Biochemist: A lysine on one strand of ribosomal protein bL17, our target, meets two acidic side chains and a stretch of backbone from the starting nanobody.

The target, from unclassified Elusimicrobiota, is MKNVKNRKIGRETQHRFSTLRSLSTALIENESIKTTLPKAKELVKYASKIITKAKKGGLANRRLVLRDIKSSLAISKLFGPLSERFKDRPGGYTRIYKLGRRVSDGSEMAIVKLVE

The nanobody, numbered sequentially, is QVQLVESGGGLVQAGGSLRLSCAASGRNISNFDMGWFRQAPGKEREIVGAIESIGGITYYADSVRGRVTISRDYAQNTVYLQMNSLKPEDTAVYYCAALELLGPGGRLDSPVKIYWGQGTQVTVSS

A model of the two together, with the target as the first chain:
Amino acid sequence: MKNVKNRKIGRETQHRFSTLRSLSTALIENESIKTTLPKAKELVKYASKIITKAKKGGLANRRLVLRDIKSSLAISKLFGPLSERFKDRPGGYTRIYKLGRRVSDGSEMAIVKLVE
Amino acid sequence: QVQLVESGGGLVQAGGSLRLSCAASGRNISNFDMGWFRQAPGKEREIVGAIESIGGITYYADSVRGRVTISRDYAQNTVYLQMNSLKPEDTAVYYCAALELLGPGGRLDSPVKIYWGQGTQVTVSS
């Protein structure tokens, strides 16, 4: 039971985190992303942790962020302009715009946007 | 880069119909997912309907499903929202949005850039 549960959950969890890393990178680079609402809600939590670490700065926090974000453009943005933009904000770096369900497949869609 | 001007709002009796227009300038609407949002006083801005640039896939909020239709006129570079069977709860400012997809087309996940219009008031009297 535990072994079967770990196999299925572990594989789906690794795929989900790989997707979240990609979405976070795109969000940081482009500041807005269209995605499904479930992914948007997870992305908000994931990206918030990354931005909070980036705001703390220093080599240690840079190394922690690099475990998740590989894009040099995104890293530069996180530790530069985004850290400055959010320096006095304790959280809430993103906003979700709900788009509703696609007619074709019923997927609930959303836009995640970095706040100004 | 793209400017959006909404029109067609106004006062209408419950059960009536309105057609909102969103005239785009500066760029062709074929390059965007196009959408209509609305915001009532004291409420969050919510989707009404949208249409994807590729494939023409449409989205509608559950609250308006079956009562609204989004369409495009490429020759006039204009997006329309046809609203029927209007209810007092449809009273809101209606905003046009152009969503520029920055990634490969046809994917559910894509970076976007959002352009908003100024809004047009719709008031539905009982």

Structural biologist: That is target Lys34. All structures and binding effects here are computed, not measured.

Biochemist: The first step is Tyr59Thr + Leu102Phe. Binder Tyr59 rests against target Arg101, Arg102 and Met109, and binder Leu102 against target Asn30. Does affinity stay intact?

Structural biologist: No, predicted affinity drops. Thr59 only grazes the target, Phe102 finds no stable partner, and binder Glu52 loses its salt bridges. Either substitution could be responsible.

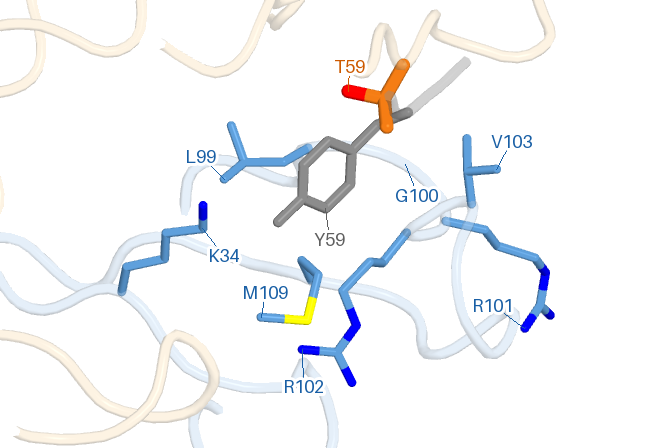
Tyr59Thr near target Arg101, Arg102 and Met109, with the old side chain gray, the new orange and the target blue. Here and below, any dashes link polar atoms that lie close in one sampled model; some don't hold up in repeat predictions, and the text doesn't count them.

Biochemist: Does Leu99Val + Leu102Trp + Val112Ala compromise recognition? Binder Leu99 touches target Ile111, Leu102 meets target Asn30, and Val112 lies along target Ser32 and Ile33.

Structural biologist: Yes, predicted recognition suffers badly, and no reliable complex emerges. Trimming two hydrophobic contacts may hurt, but so may the bulky tryptophan.

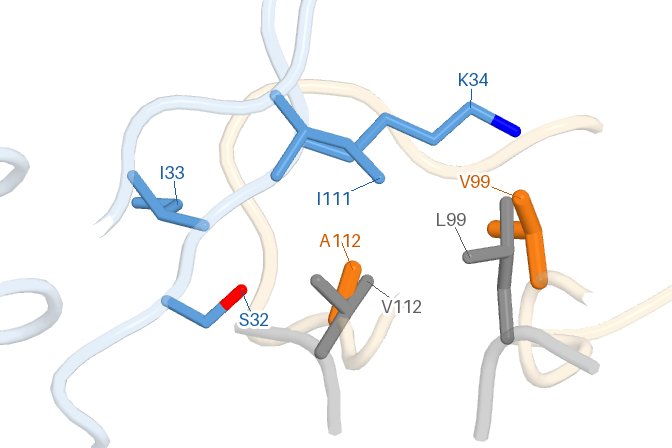
Val112Ala and Leu99Val with target Ser32, Ile33 and Ile111.

Biochemist: Should Glu52Leu + Leu102Met keep, gain or lose binding? Glu52 pairs with target Lys34 and Arg102, and Leu102 still touches target Asn30.

Structural biologist: It is likely to lose heavily, with no trustworthy binding mode. Leucine cannot balance those positive charges, although the methionine may contribute.

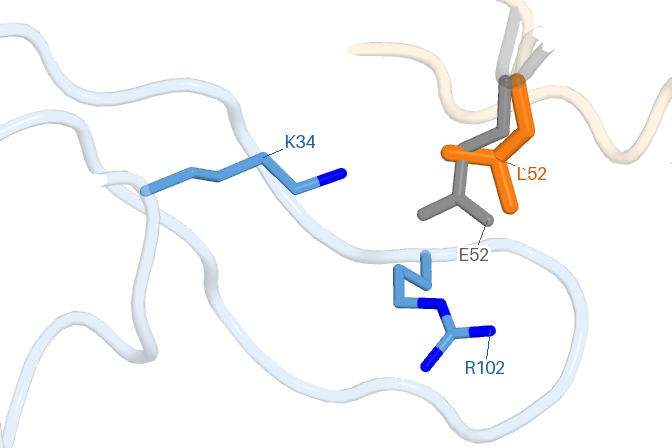
Glu52Leu, laid onto the earlier pose, beside target Lys34 and Arg102.

Biochemist: Tyr59Arg + Leu108Asp replaces two residues lying against target Arg102 and Met109. Is affinity preserved?

Structural biologist: Predicted affinity actually increases, making this the current lead. Arg59 hydrogen-bonds to the backbone of target Leu99. Asp108 touches target Thr36 and forms salt bridges with Lys39 and Arg102. An acid plausibly suits this basic patch, and the gain comes despite target Lys34 losing both salt bridges.

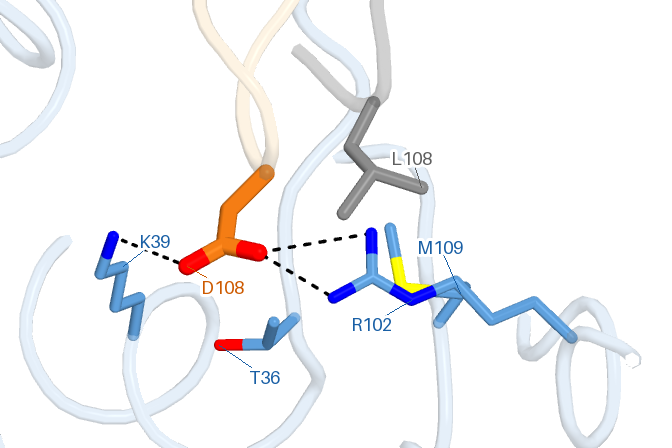
Leu108Asp among target Thr36, Lys39 and Arg102.

Biochemist: Arg59Pro + Asp108Arg + Val112Leu changes both new residues, plus the valine along target Ser32 to Lys34. Is recognition compromised?

Structural biologist: Yes, in the prediction. Pro59 touches target Leu99 without the hydrogen bond, while Leu112 keeps its backbone pairing. Arg108 pairs with target Asp105 but sits near the like-charged Arg102, so repulsion may be part of the cost.

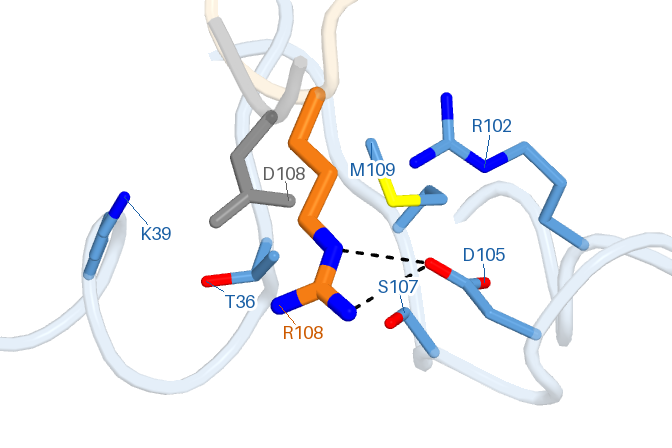
Asp108Arg near target Lys39, Arg102 and Asp105.

Biochemist: Binder Ile114 contacts target Ile111 and Lys113. Does Ile114Met keep, gain or lose binding?

Structural biologist: It likely keeps about the same binding, so the current lead stays. Methionine still covers target Ile111, which may be enough.

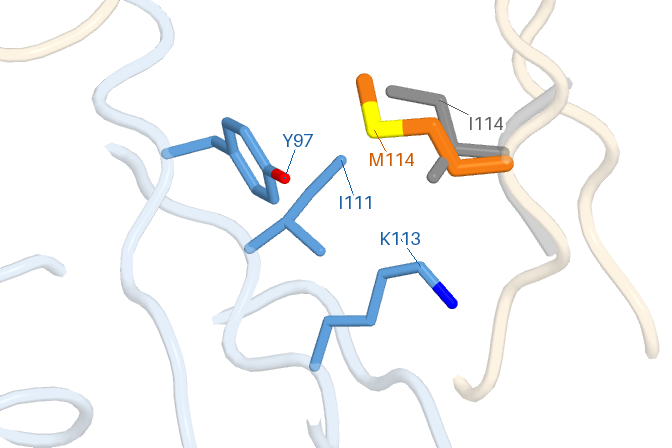
Ile114Met with target Tyr97, Ile111 and Lys113.

Biochemist: Asp108Pro removes the acid facing target Lys39 and Arg102. Does affinity hold?

Structural biologist: No, computed affinity falls. Proline makes only glancing contacts, both salt bridges vanish, and binder residues 107 and 112 each lose a hydrogen bond. This supports aspartate here, though proline may also distort the loop.

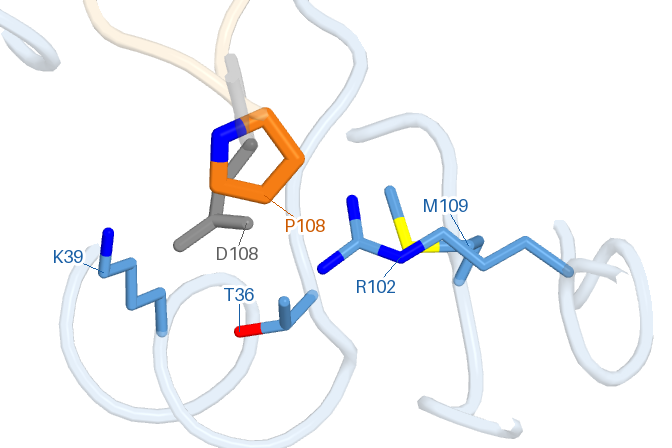
Asp108Pro beside target Thr36, Lys39 and Arg102.

Biochemist: Does Ile57Thr + Asp109Glu impair recognition? Ile57 brushes target Val103, while Asp109 touches target Leu23, hydrogen-bonds to Thr35 and pairs with Lys39.

Structural biologist: Yes, modelled recognition weakens. Thr57 settles against target Val103, and Glu109 keeps the salt bridge but not the Thr35 hydrogen bond. The longer acid may fit less well, but neither substitution is isolated.

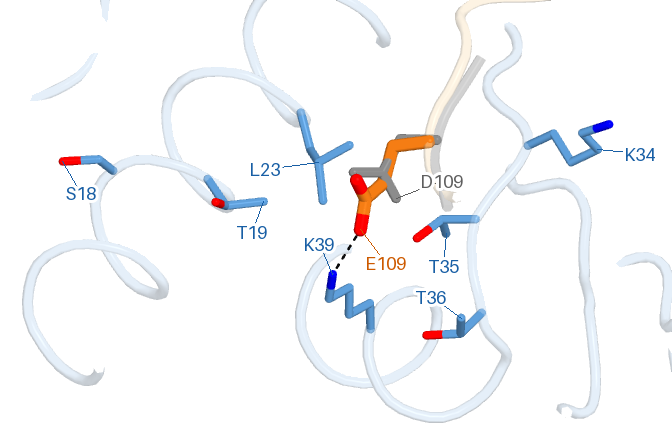
Asp109Glu near target Leu23, Thr35 and Lys39.

Biochemist: What is expected of Ile114Leu, at the contact with target Ile111 and Lys113?

Structural biologist: Binding likely stays about level, and the current lead is unchanged. Leucine touches target Tyr97 and Ile111, so this position seems to accept several hydrophobic shapes.

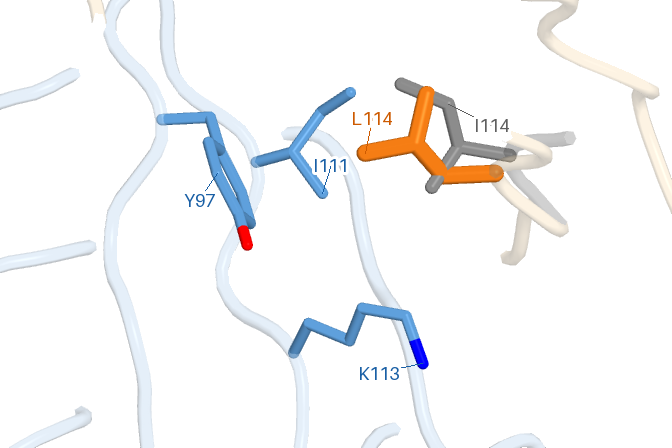
Ile114Leu with target Tyr97, Ile111 and Lys113.

Biochemist: Binder Leu99 also leans on target Ile111. Does Leu99Met leave affinity intact?

Structural biologist: No, predicted affinity declines. Methionine touches the same residue, so the contacts do not explain the loss.

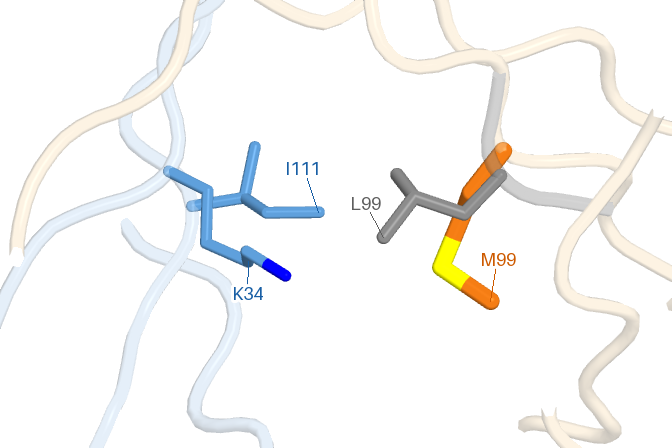
Leu99Met near target Lys34 and Ile111.

Biochemist: Binder Pro111 sits against target Asn30. Does Pro111Val harm recognition?

Structural biologist: No, predicted recognition improves, and this becomes the current lead. Valine keeps the Asn30 contact while binder Leu102 loses its own, which hardly explains a gain. Perhaps valine better suits the extended backbone running along the target's strand.

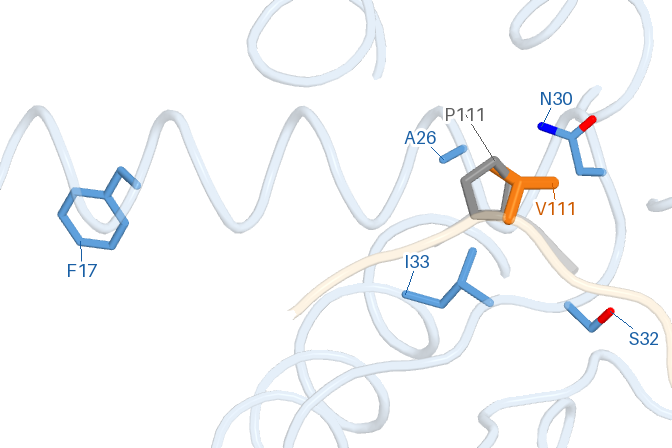
Pro111Val near target Ala26, Asn30 and Ile33.

Biochemist: Next is Ala50Trp + Ile57Arg + Asp109Tyr. Ala50 has no lasting contact, Ile57 skims target Val103, and Asp109 engages target Leu23, Thr35 and Lys39. Is binding kept, gained or lost?

Structural biologist: It is likely gained, and all three carry forward. Trp50 reaches target Leu99, Arg57 lies against Val103, and Tyr109 covers Leu23, Ala26 and Ile33. Binder Asp108 gives up target Arg102 but keeps Lys39, and its backbone bonds to Thr35. Burying more hydrophobic surface probably helps, though no single substitution can claim the credit.

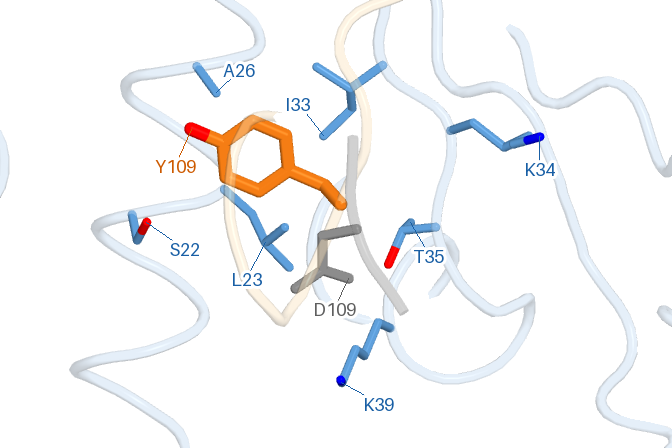
Asp109Tyr among target Leu23, Ala26 and Ile33.

Biochemist: Does affinity survive Leu99Trp + Ser110Gly? Binder Leu99 touches target Ile111, and Ser110 lies against target Lys34, pairing with its backbone.

Structural biologist: No, predicted affinity drops sharply. Gly110 keeps the backbone bond and Trp99 touches target Leu99 and Ile111. However, binder Trp50 trades its packing on target Leu99 for a hydrogen bond, and Arg59 loses its bond there. Tryptophan may crowd its neighbors, or glycine may loosen the loop.

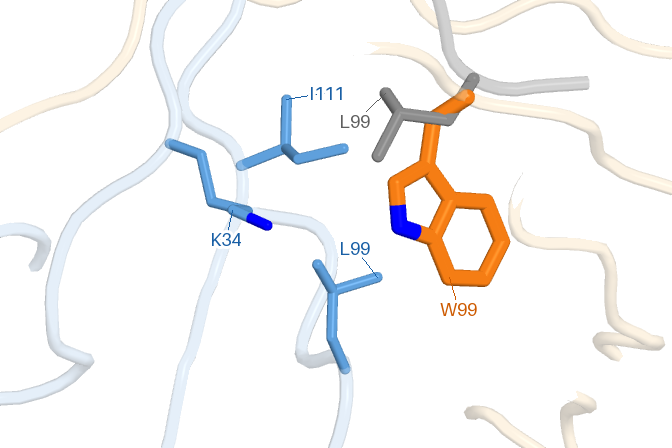
Leu99Trp with target Lys34, Leu99 and Ile111.

Biochemist: Binder Arg59 bonds to the backbone of target Leu99. Does Arg59Lys compromise recognition?

Structural biologist: No, modelled recognition is essentially unaffected, and the current lead stands. Lysine bonds to the backbone of target Leu99 and Arg101, suggesting that either long hydrogen-bond donor serves.

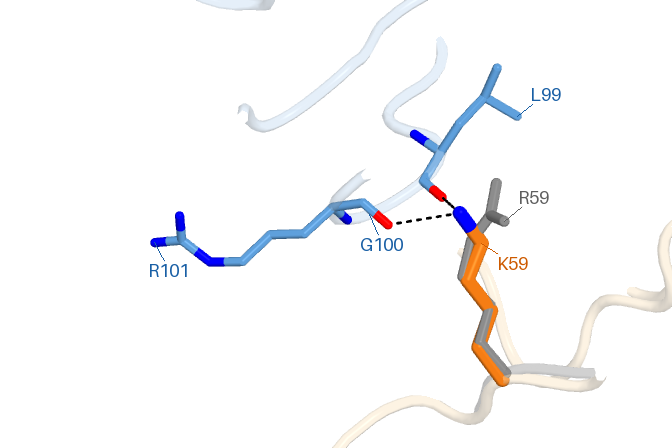
Arg59Lys beside target Leu99, Gly100 and Arg101.

Biochemist: Should Ile54Lys + Ser110Ala keep, gain or lose binding? Ile54 has no regular partner, and Ser110 adjoins target Lys34.

Structural biologist: It likely keeps it, without displacing the current lead. Lys54 also finds no partner, and Ala110 retains the backbone bond, so the serine hydroxyl seems dispensable.

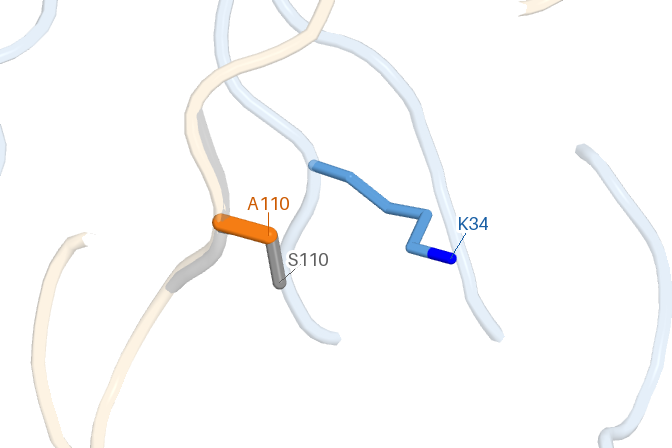
Ser110Ala beside target Lys34.

Biochemist: Arg59Tyr + Tyr109Asp + Ser110Ala alters the donor to target Leu99, the ring over target Leu23, Ala26 and Ile33, and the neighbor of target Lys34. Is affinity intact?

Structural biologist: No, computed affinity falls. Tyr59 touches target Gly100 without that hydrogen bond. Asp109 regains target Thr35 and Lys39 but leaves Ala26 and Ile33. Ala110 keeps its backbone bond and is tolerated in the previous step, so the two reversions are likelier causes.

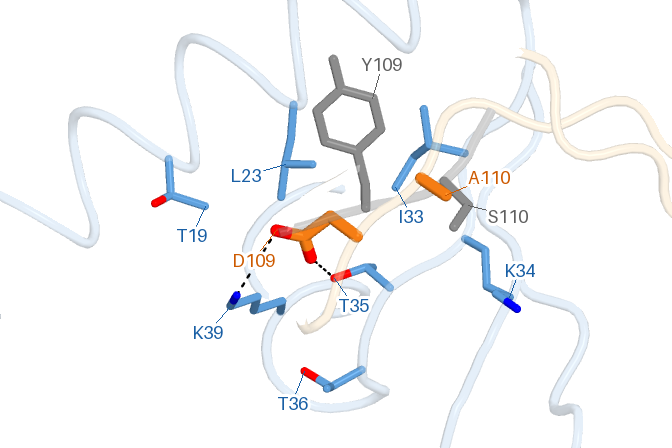
Tyr109Asp and Ser110Ala near target Leu23, Ile33, Lys34 and Lys39.

Biochemist: Which design is best overall?

Structural biologist: The one carrying Ala50Trp + Ile57Arg + Tyr59Arg + Leu108Asp + Asp109Tyr + Pro111Val. It has a confidently modelled interface and is predicted to bind far better than the start.

Its sequence is QVQLVESGGGLVQAGGSLRLSCAASGRNISNFDMGWFRQAPGKEREIVGWIESIGGRTRYADSVRGRVTISRDYAQNTVYLQMNSLKPEDTAVYYCAALELLGPGGRDYSVVKIYWGQGTQVTVSS

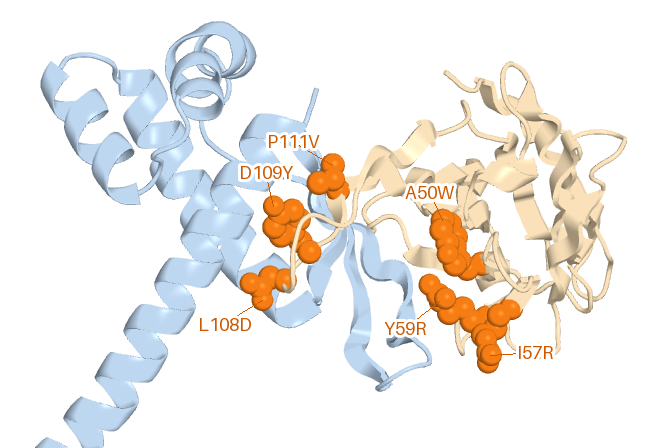
The final complex, with the target pale blue, the binder pale orange and the changed side chains as orange spheres.

Biochemist: What does this target want from a binder?

Structural biologist: The predictions favor a CDR3 loop whose backbone, at binder positions 110 and 112, hydrogen-bonds to target Lys34 and Ser32, with valine at 111. They favor aspartate at 108 facing target Lys39, and probably tyrosine at 109 over the hydrophobic patch of target Leu23, Ala26 and Ile33.

Target Ile111 is best met by leucine at binder 99 and a medium hydrophobic residue at 114. Arginine or lysine at 59 bonds to the backbone of target Leu99. In the best model, binder Ile47 and Trp50 cover that leucine, Arg57 meets target Val103, and framework Phe37, Arg45 and Trp116 surround target Tyr97.

The predictions argue against proline at 108 and methionine at 99. Less certainly, because they appear only in combinations, they disfavor arginine at 108, valine or tryptophan at 99, leucine at 52, glycine at 110 and alanine at 112.